Q: A phenylalanine in one of the target's loops sits among several side chains of a nanobody binder. The target is a DUF1036 domain-containing protein from Streptomyces, possibly just one domain of it.

Target: MISIWNNHTQTIGAVIEWFNPNCKGDPWEKAGWYVIEPGTTKQVWRGNHNFNRFWYGFVFAVDGRKWTGNFPETVPPQAFQWCRTISSSTSESVGMFEKDAAGSGSNWVWAFGEVIPIP

Starting nanobody: QVQLQESGGGLVQAGGSLRLSCAASGTIDSIDIMGWYRQAPGKEREFVAAINDLRIILYADSVKGRFTISRDNAKNTVYLQMNSLKPEDTAVYYCAVTARLRSTGRLYTYWGQGTQVTVSS

With residues numbered sequentially along each chain, how do the two meet?

A: That phenylalanine, target F51, faces CDR1 and CDR2. CDR3 reaches target W28 and F54, and the framework meets the target's P21 and K24. All structures and binding effects here are computed, not measured.

Q: The starting design is the current lead. Its D53 forms a salt bridge with target R53, R106 touches target F71 and P72, and L107 rests on target W28 and F54. Is D53→N/R106→T/L107→I predicted to bind tighter, looser or the same?

A: Far looser, with no reliable placement on the target. Lost charges or the altered branching at 107 could be responsible.

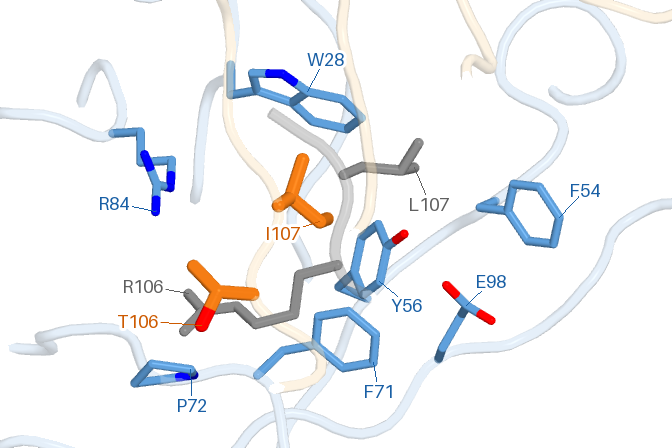
L107→I and R106→T near target W28, F54, F71 and P72, with old side chains gray, new ones orange and target residues blue. Dashes in these pictures mark polar contacts in a single prediction; some don't hold up in repeat predictions, and the text doesn't count them.

Q: Binder I33, in CDR1, lies against target F19 and F51. Tell me if I33→L/D53→F, which also removes the salt bridge, compromises binding.

A: Yes, severely, by prediction, and the pose becomes uncertain. Leucine may fit those rings differently, but its effect can't be separated from the new phenylalanine's.

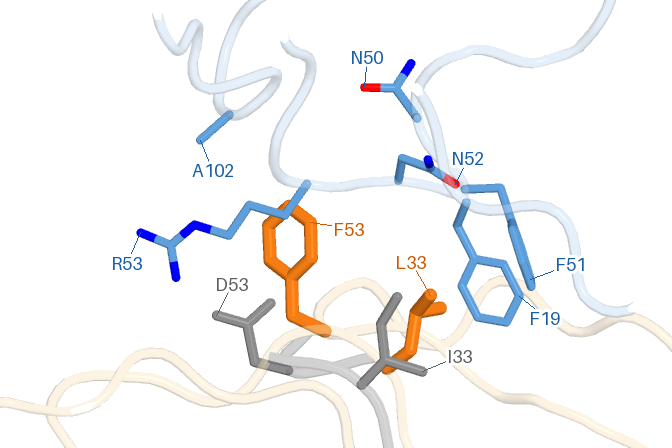
I33→L and D53→F near target F19, F51 and R53.

Q: T109, in CDR3, touches target P27 and hydrogen-bonds to target W28. Would I33→M/T109→F outcompete the current lead?

A: No, it is expected to lose badly. No dependable pose emerges, though phenylalanine lacks threonine's hydrogen-bonding hydroxyl, which may contribute.

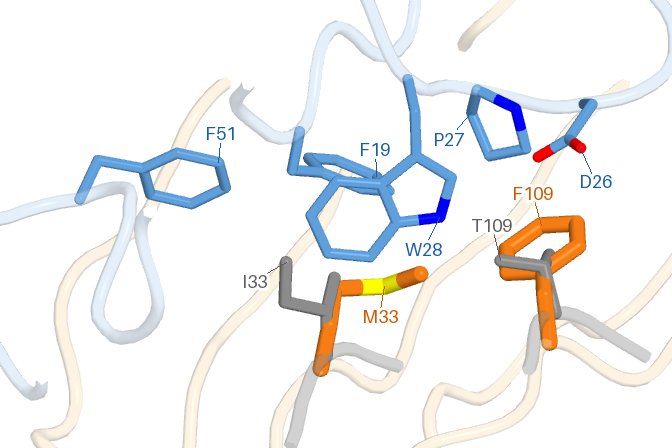
T109→F and I33→M near target F19, P27, W28 and F51.

Q: Binder D32 touches target F54, R55 has no steady contact, and L107 covers target W28 and F54. Would D32→N/R55→G/L107→G bind better or worse?

A: Worse, as modelled. N32 keeps its contact, but G107 only grazes target Y56. Binder R106 gains target R84 and a salt bridge to target E73, while binder W111 loses its hydrogen bond to the backbone of target G25. Uncovering the aromatic rings may outweigh those gains.

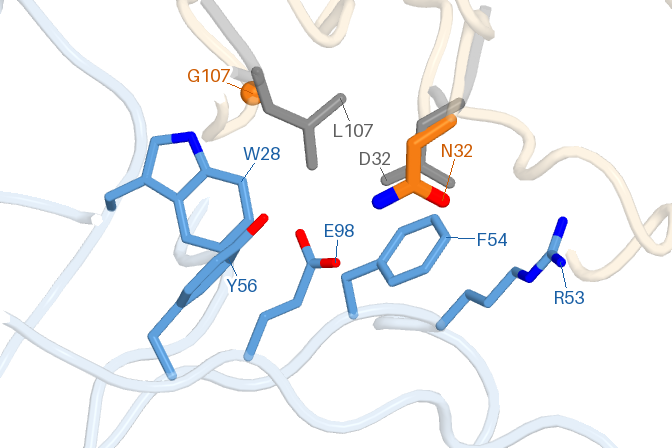
L107→G and D32→N near target W28, F54 and Y56.

Q: Does I33→F/R106→Y, placing rings where the binder meets target F19 and F51 and target F71 and P72, strengthen its hold?

A: No, predicted binding gets much weaker, and the complex is poorly defined. Crowding at 33 is one possibility.

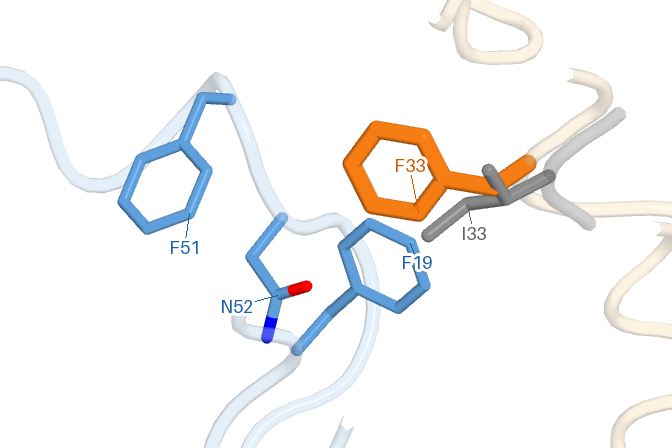
I33→F near target F19, F51 and N52.

Q: L58, in CDR2, leans on target F51. How does L58→G change affinity?

A: It probably lowers it sharply, leaving no trustworthy pose. Glycine offers the ring no side chain and may also loosen the binder's strand.

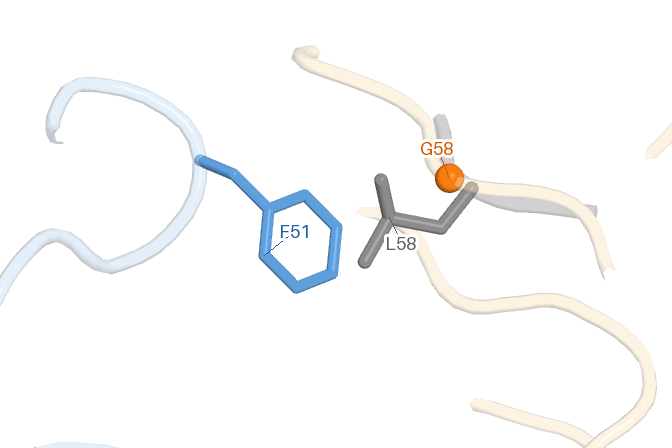
L58→G beside target F51.

Q: Binder I33 meets target F19 and F51, I57 skims target F51, and R100 forms a salt bridge with target E98. What's the verdict on I33→V/I57→L/R100→D?

A: Much looser in the prediction, with the docking unresolved. Aspartate could repel target E98, and valine has less reach toward the rings.

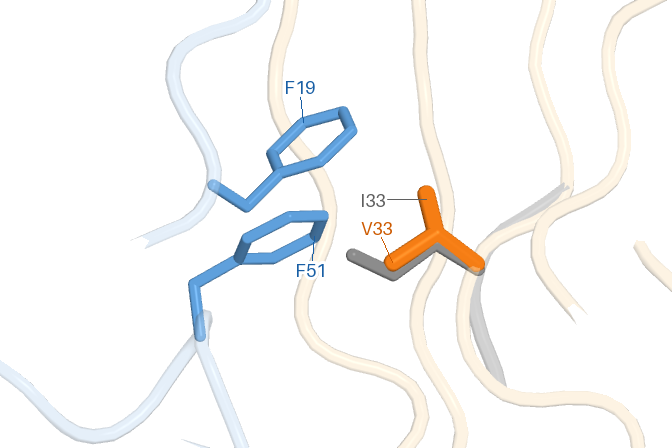
I33→V near target F19 and F51, with the variant laid onto the earlier design's pose.

Q: In CDR2, A50 just reaches target F51, and I56 touches target N50 and F51. Does I33→Q/A50→M/I56→F compromise binding?

A: Yes, predicted binding suffers, and the placement is unclear. These mutations all border the same ring, so added bulk or glutamine's polarity could disturb the fit.

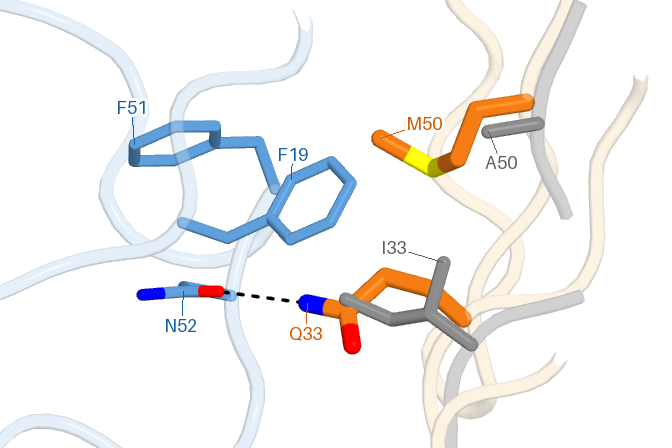
I33→Q and A50→M near target F19, F51 and N52.

Q: Binder N52 touches target F51 and hydrogen-bonds to its backbone, I56 lies alongside, and G105 brushes target F71. Would N52→L/I56→L/G105→A outcompete the current lead?

A: No, it would plausibly lose by a wide margin, and no convincing pose is found. Leucine's side chain can't make that hydrogen bond, though the other mutations may matter too.

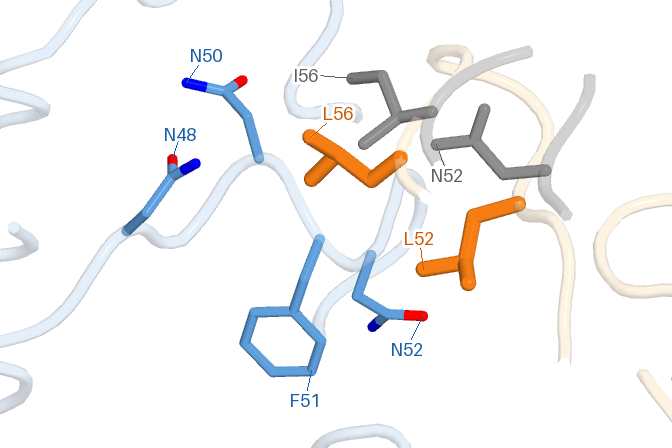
N52→L and I56→L near target N50, F51 and N52.

Q: Would A50→D, at that light contact with target F51, bind better or worse?

A: Far worse, computationally, without a settled pose. The likely cost is burying a charge among nonpolar side chains.

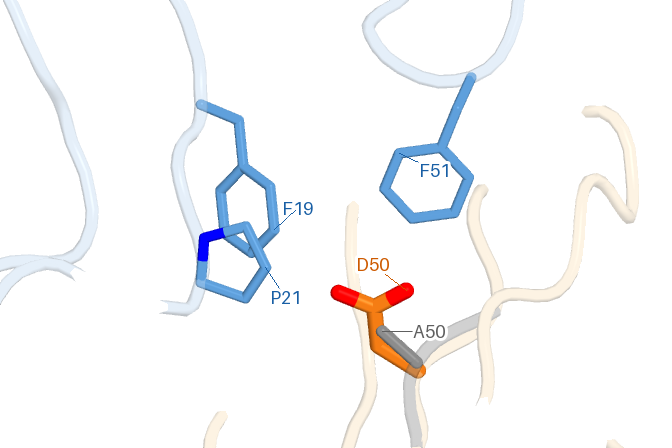
A50→D near target F19, P21 and F51, with the variant laid onto the earlier design's pose.

Q: In CDR3, T98 hardly reaches target F19 and W28, while R106 touches target F71 and P72. Does T98→L/R106→I strengthen the hold?

A: Yes, predicted binding strengthens, and this becomes the current lead. L98 settles against both rings, while I106 only brushes target N70. A longer nonpolar side chain at 98 plausibly fills a gap, although the mutations aren't assessed separately.

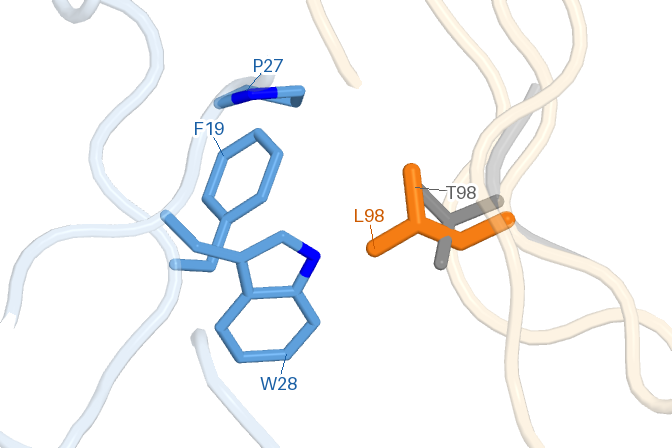
T98→L near target F19, P27 and W28.

Q: Binder A50 still makes only glancing contact with target F51. How does A50→V change affinity?

A: It probably raises it, so valine joins the current lead. V50 nestles against target F19, P21 and F51. It seems to fill that space without aspartate's charge or methionine's length.

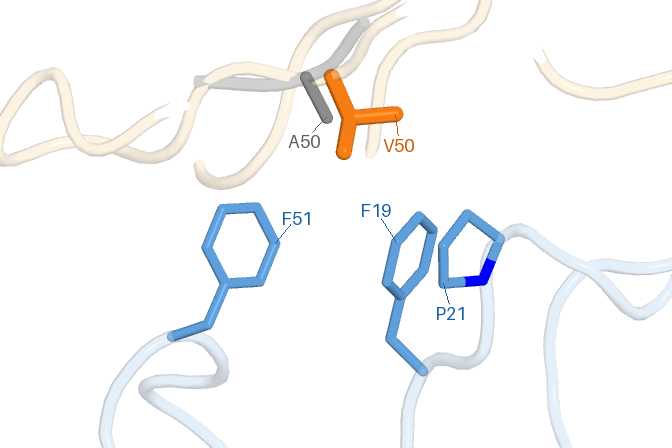
A50→V among target F19, P21 and F51.

Q: Binder D32 touches target F54, L58 target F51, and L98 target F19 and W28. Is D32→W/L58→N/L98→F tighter, looser or the same?

A: Looser, by prediction. W32 spreads over target F19, W28, N52, R53 and F54, but N58 scarcely reaches target F51. F98 trades target W28 for P27, which binder T109 no longer touches. The large rings may displace contacts that already fit.

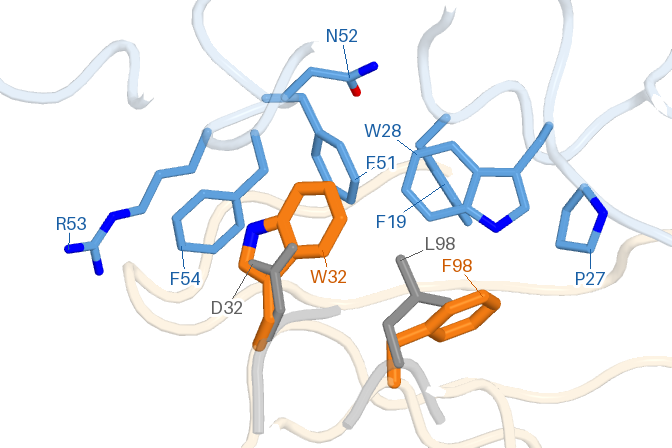
D32→W and L98→F near target F19, P27, W28 and F54.

Q: L107 still lies over target W28 and F54. Tell me if L107→G alone compromises binding.

A: Yes, heavily in the model, and the pose is no longer reliable. This isolates the leucine, whose nonpolar cover for those rings appears important.

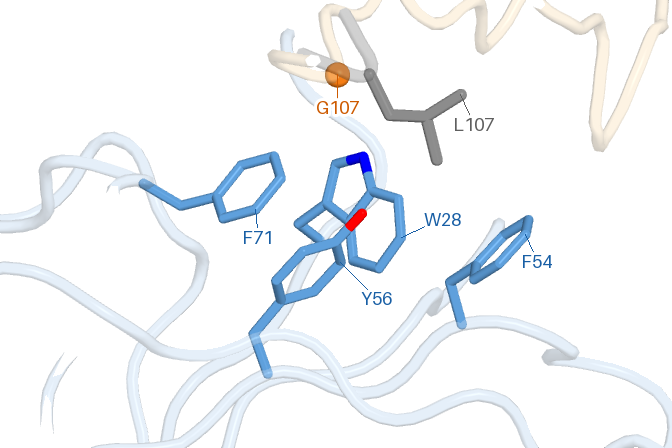
L107→G near target W28, F54 and Y56.

Q: Would D32→E, lengthening the binder's acid beside target F54, outcompete the current lead?

A: No, it is predicted to fall far behind. E32 still touches target F54, so the contacts don't explain the drop.

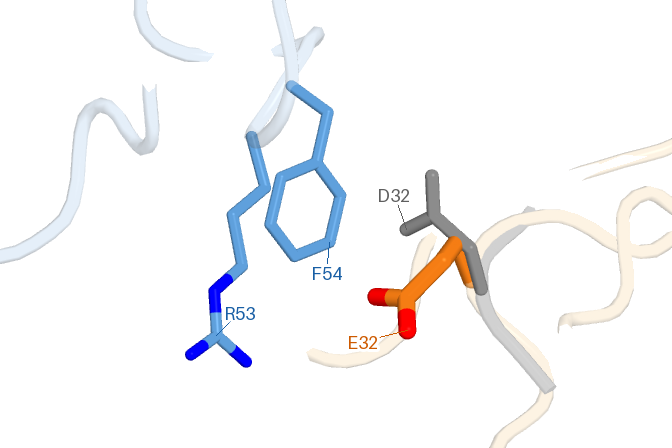
D32→E near target R53 and F54.

Q: Binder D53 pairs with target R53, L58 leans on target F51, and Y108 has no steady contact. Would D53→S/L58→N/Y108→K bind better or worse?

A: Better, as predicted, making it the current lead. N58 keeps contact with target F51, while S53 and K108 have no steady partners. The salt bridge seems dispensable here, but the contacts don't account for the gain. L58→N also appears in a weaker variant, so it can't take the credit alone.

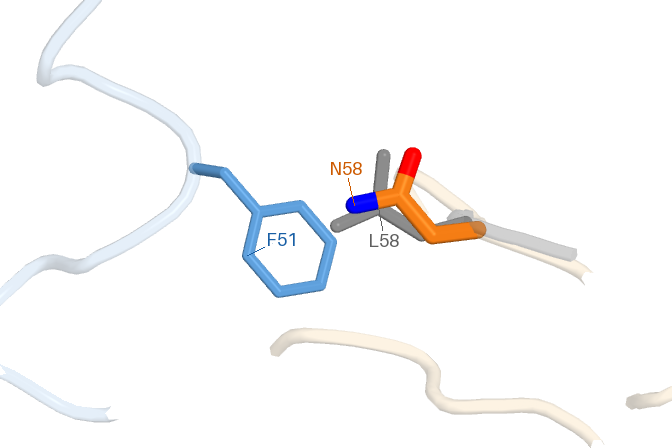
L58→N beside target F51.

Q: Binder D32 and R100 touch target F54, R100 pairs with target E98, and T109 touches target P27 and hydrogen-bonds to target W28. Does D32→F/R100→Y/T109→I strengthen the hold?

A: No, computed binding gets far weaker, with no credible pose. The new side chains can't keep that salt bridge or threonine's hydrogen bonding, which may explain it.

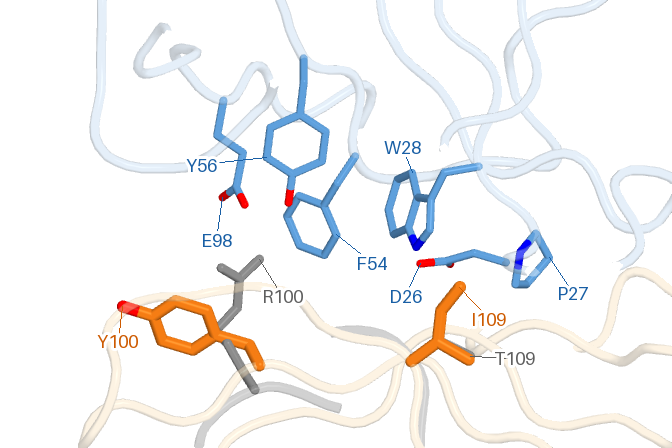
T109→I and R100→Y near target P27, W28, F54 and E98, with the variant laid onto the earlier design's pose.

Q: Which design is best overall?

A: The one carrying A50→V/D53→S/L58→N/T98→L/R106→I/Y108→K. It is predicted to bind far better than the start, with a confidently modelled interface.

Its sequence: QVQLQESGGGLVQAGGSLRLSCAASGTIDSIDIMGWYRQAPGKEREFVAVINSLRIINYADSVKGRFTISRDNAKNTVYLQMNSLKPEDTAVYYCAVLARLRSTGILKTYWGQGTQVTVSS

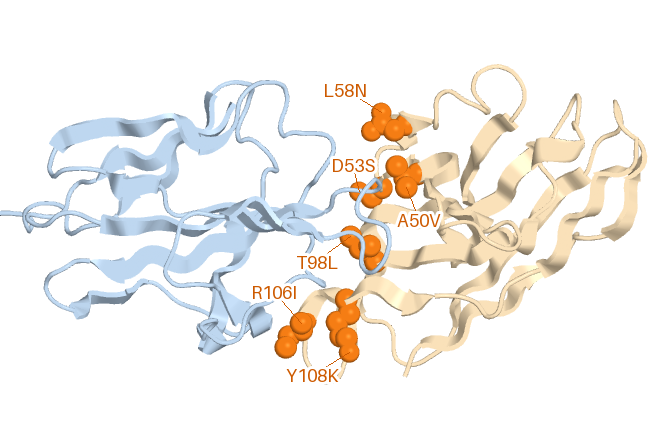
The whole final complex, with the target pale blue, the binder pale orange and side chains that differ from the start as orange spheres.

Q: What does this target want from a binder?

A: The predictions favor moderately sized nonpolar side chains against its aromatic rings: I33 and V50 at target F19 and F51, I56 at target F51, L98 at target F19 and W28, and L107 at target W28 and F54. Binder position 58 seems to need a side chain, but it can be asparagine.

They also favor keeping the polar links from binder N52 to target F51's backbone, T109 to target W28, and R100 to target E98, though these positions, like 33 and 56, change only in combination. In the framework, Y37 and F47 meet target P21, and E44 pairs with target K24.

The clearest things to avoid are aspartate at binder position 50, glycine at 58 or 107, and glutamate in place of D32. Every variant that replaces I33 or adds an aromatic ring is also predicted to bind worse, though none isolates those mutations.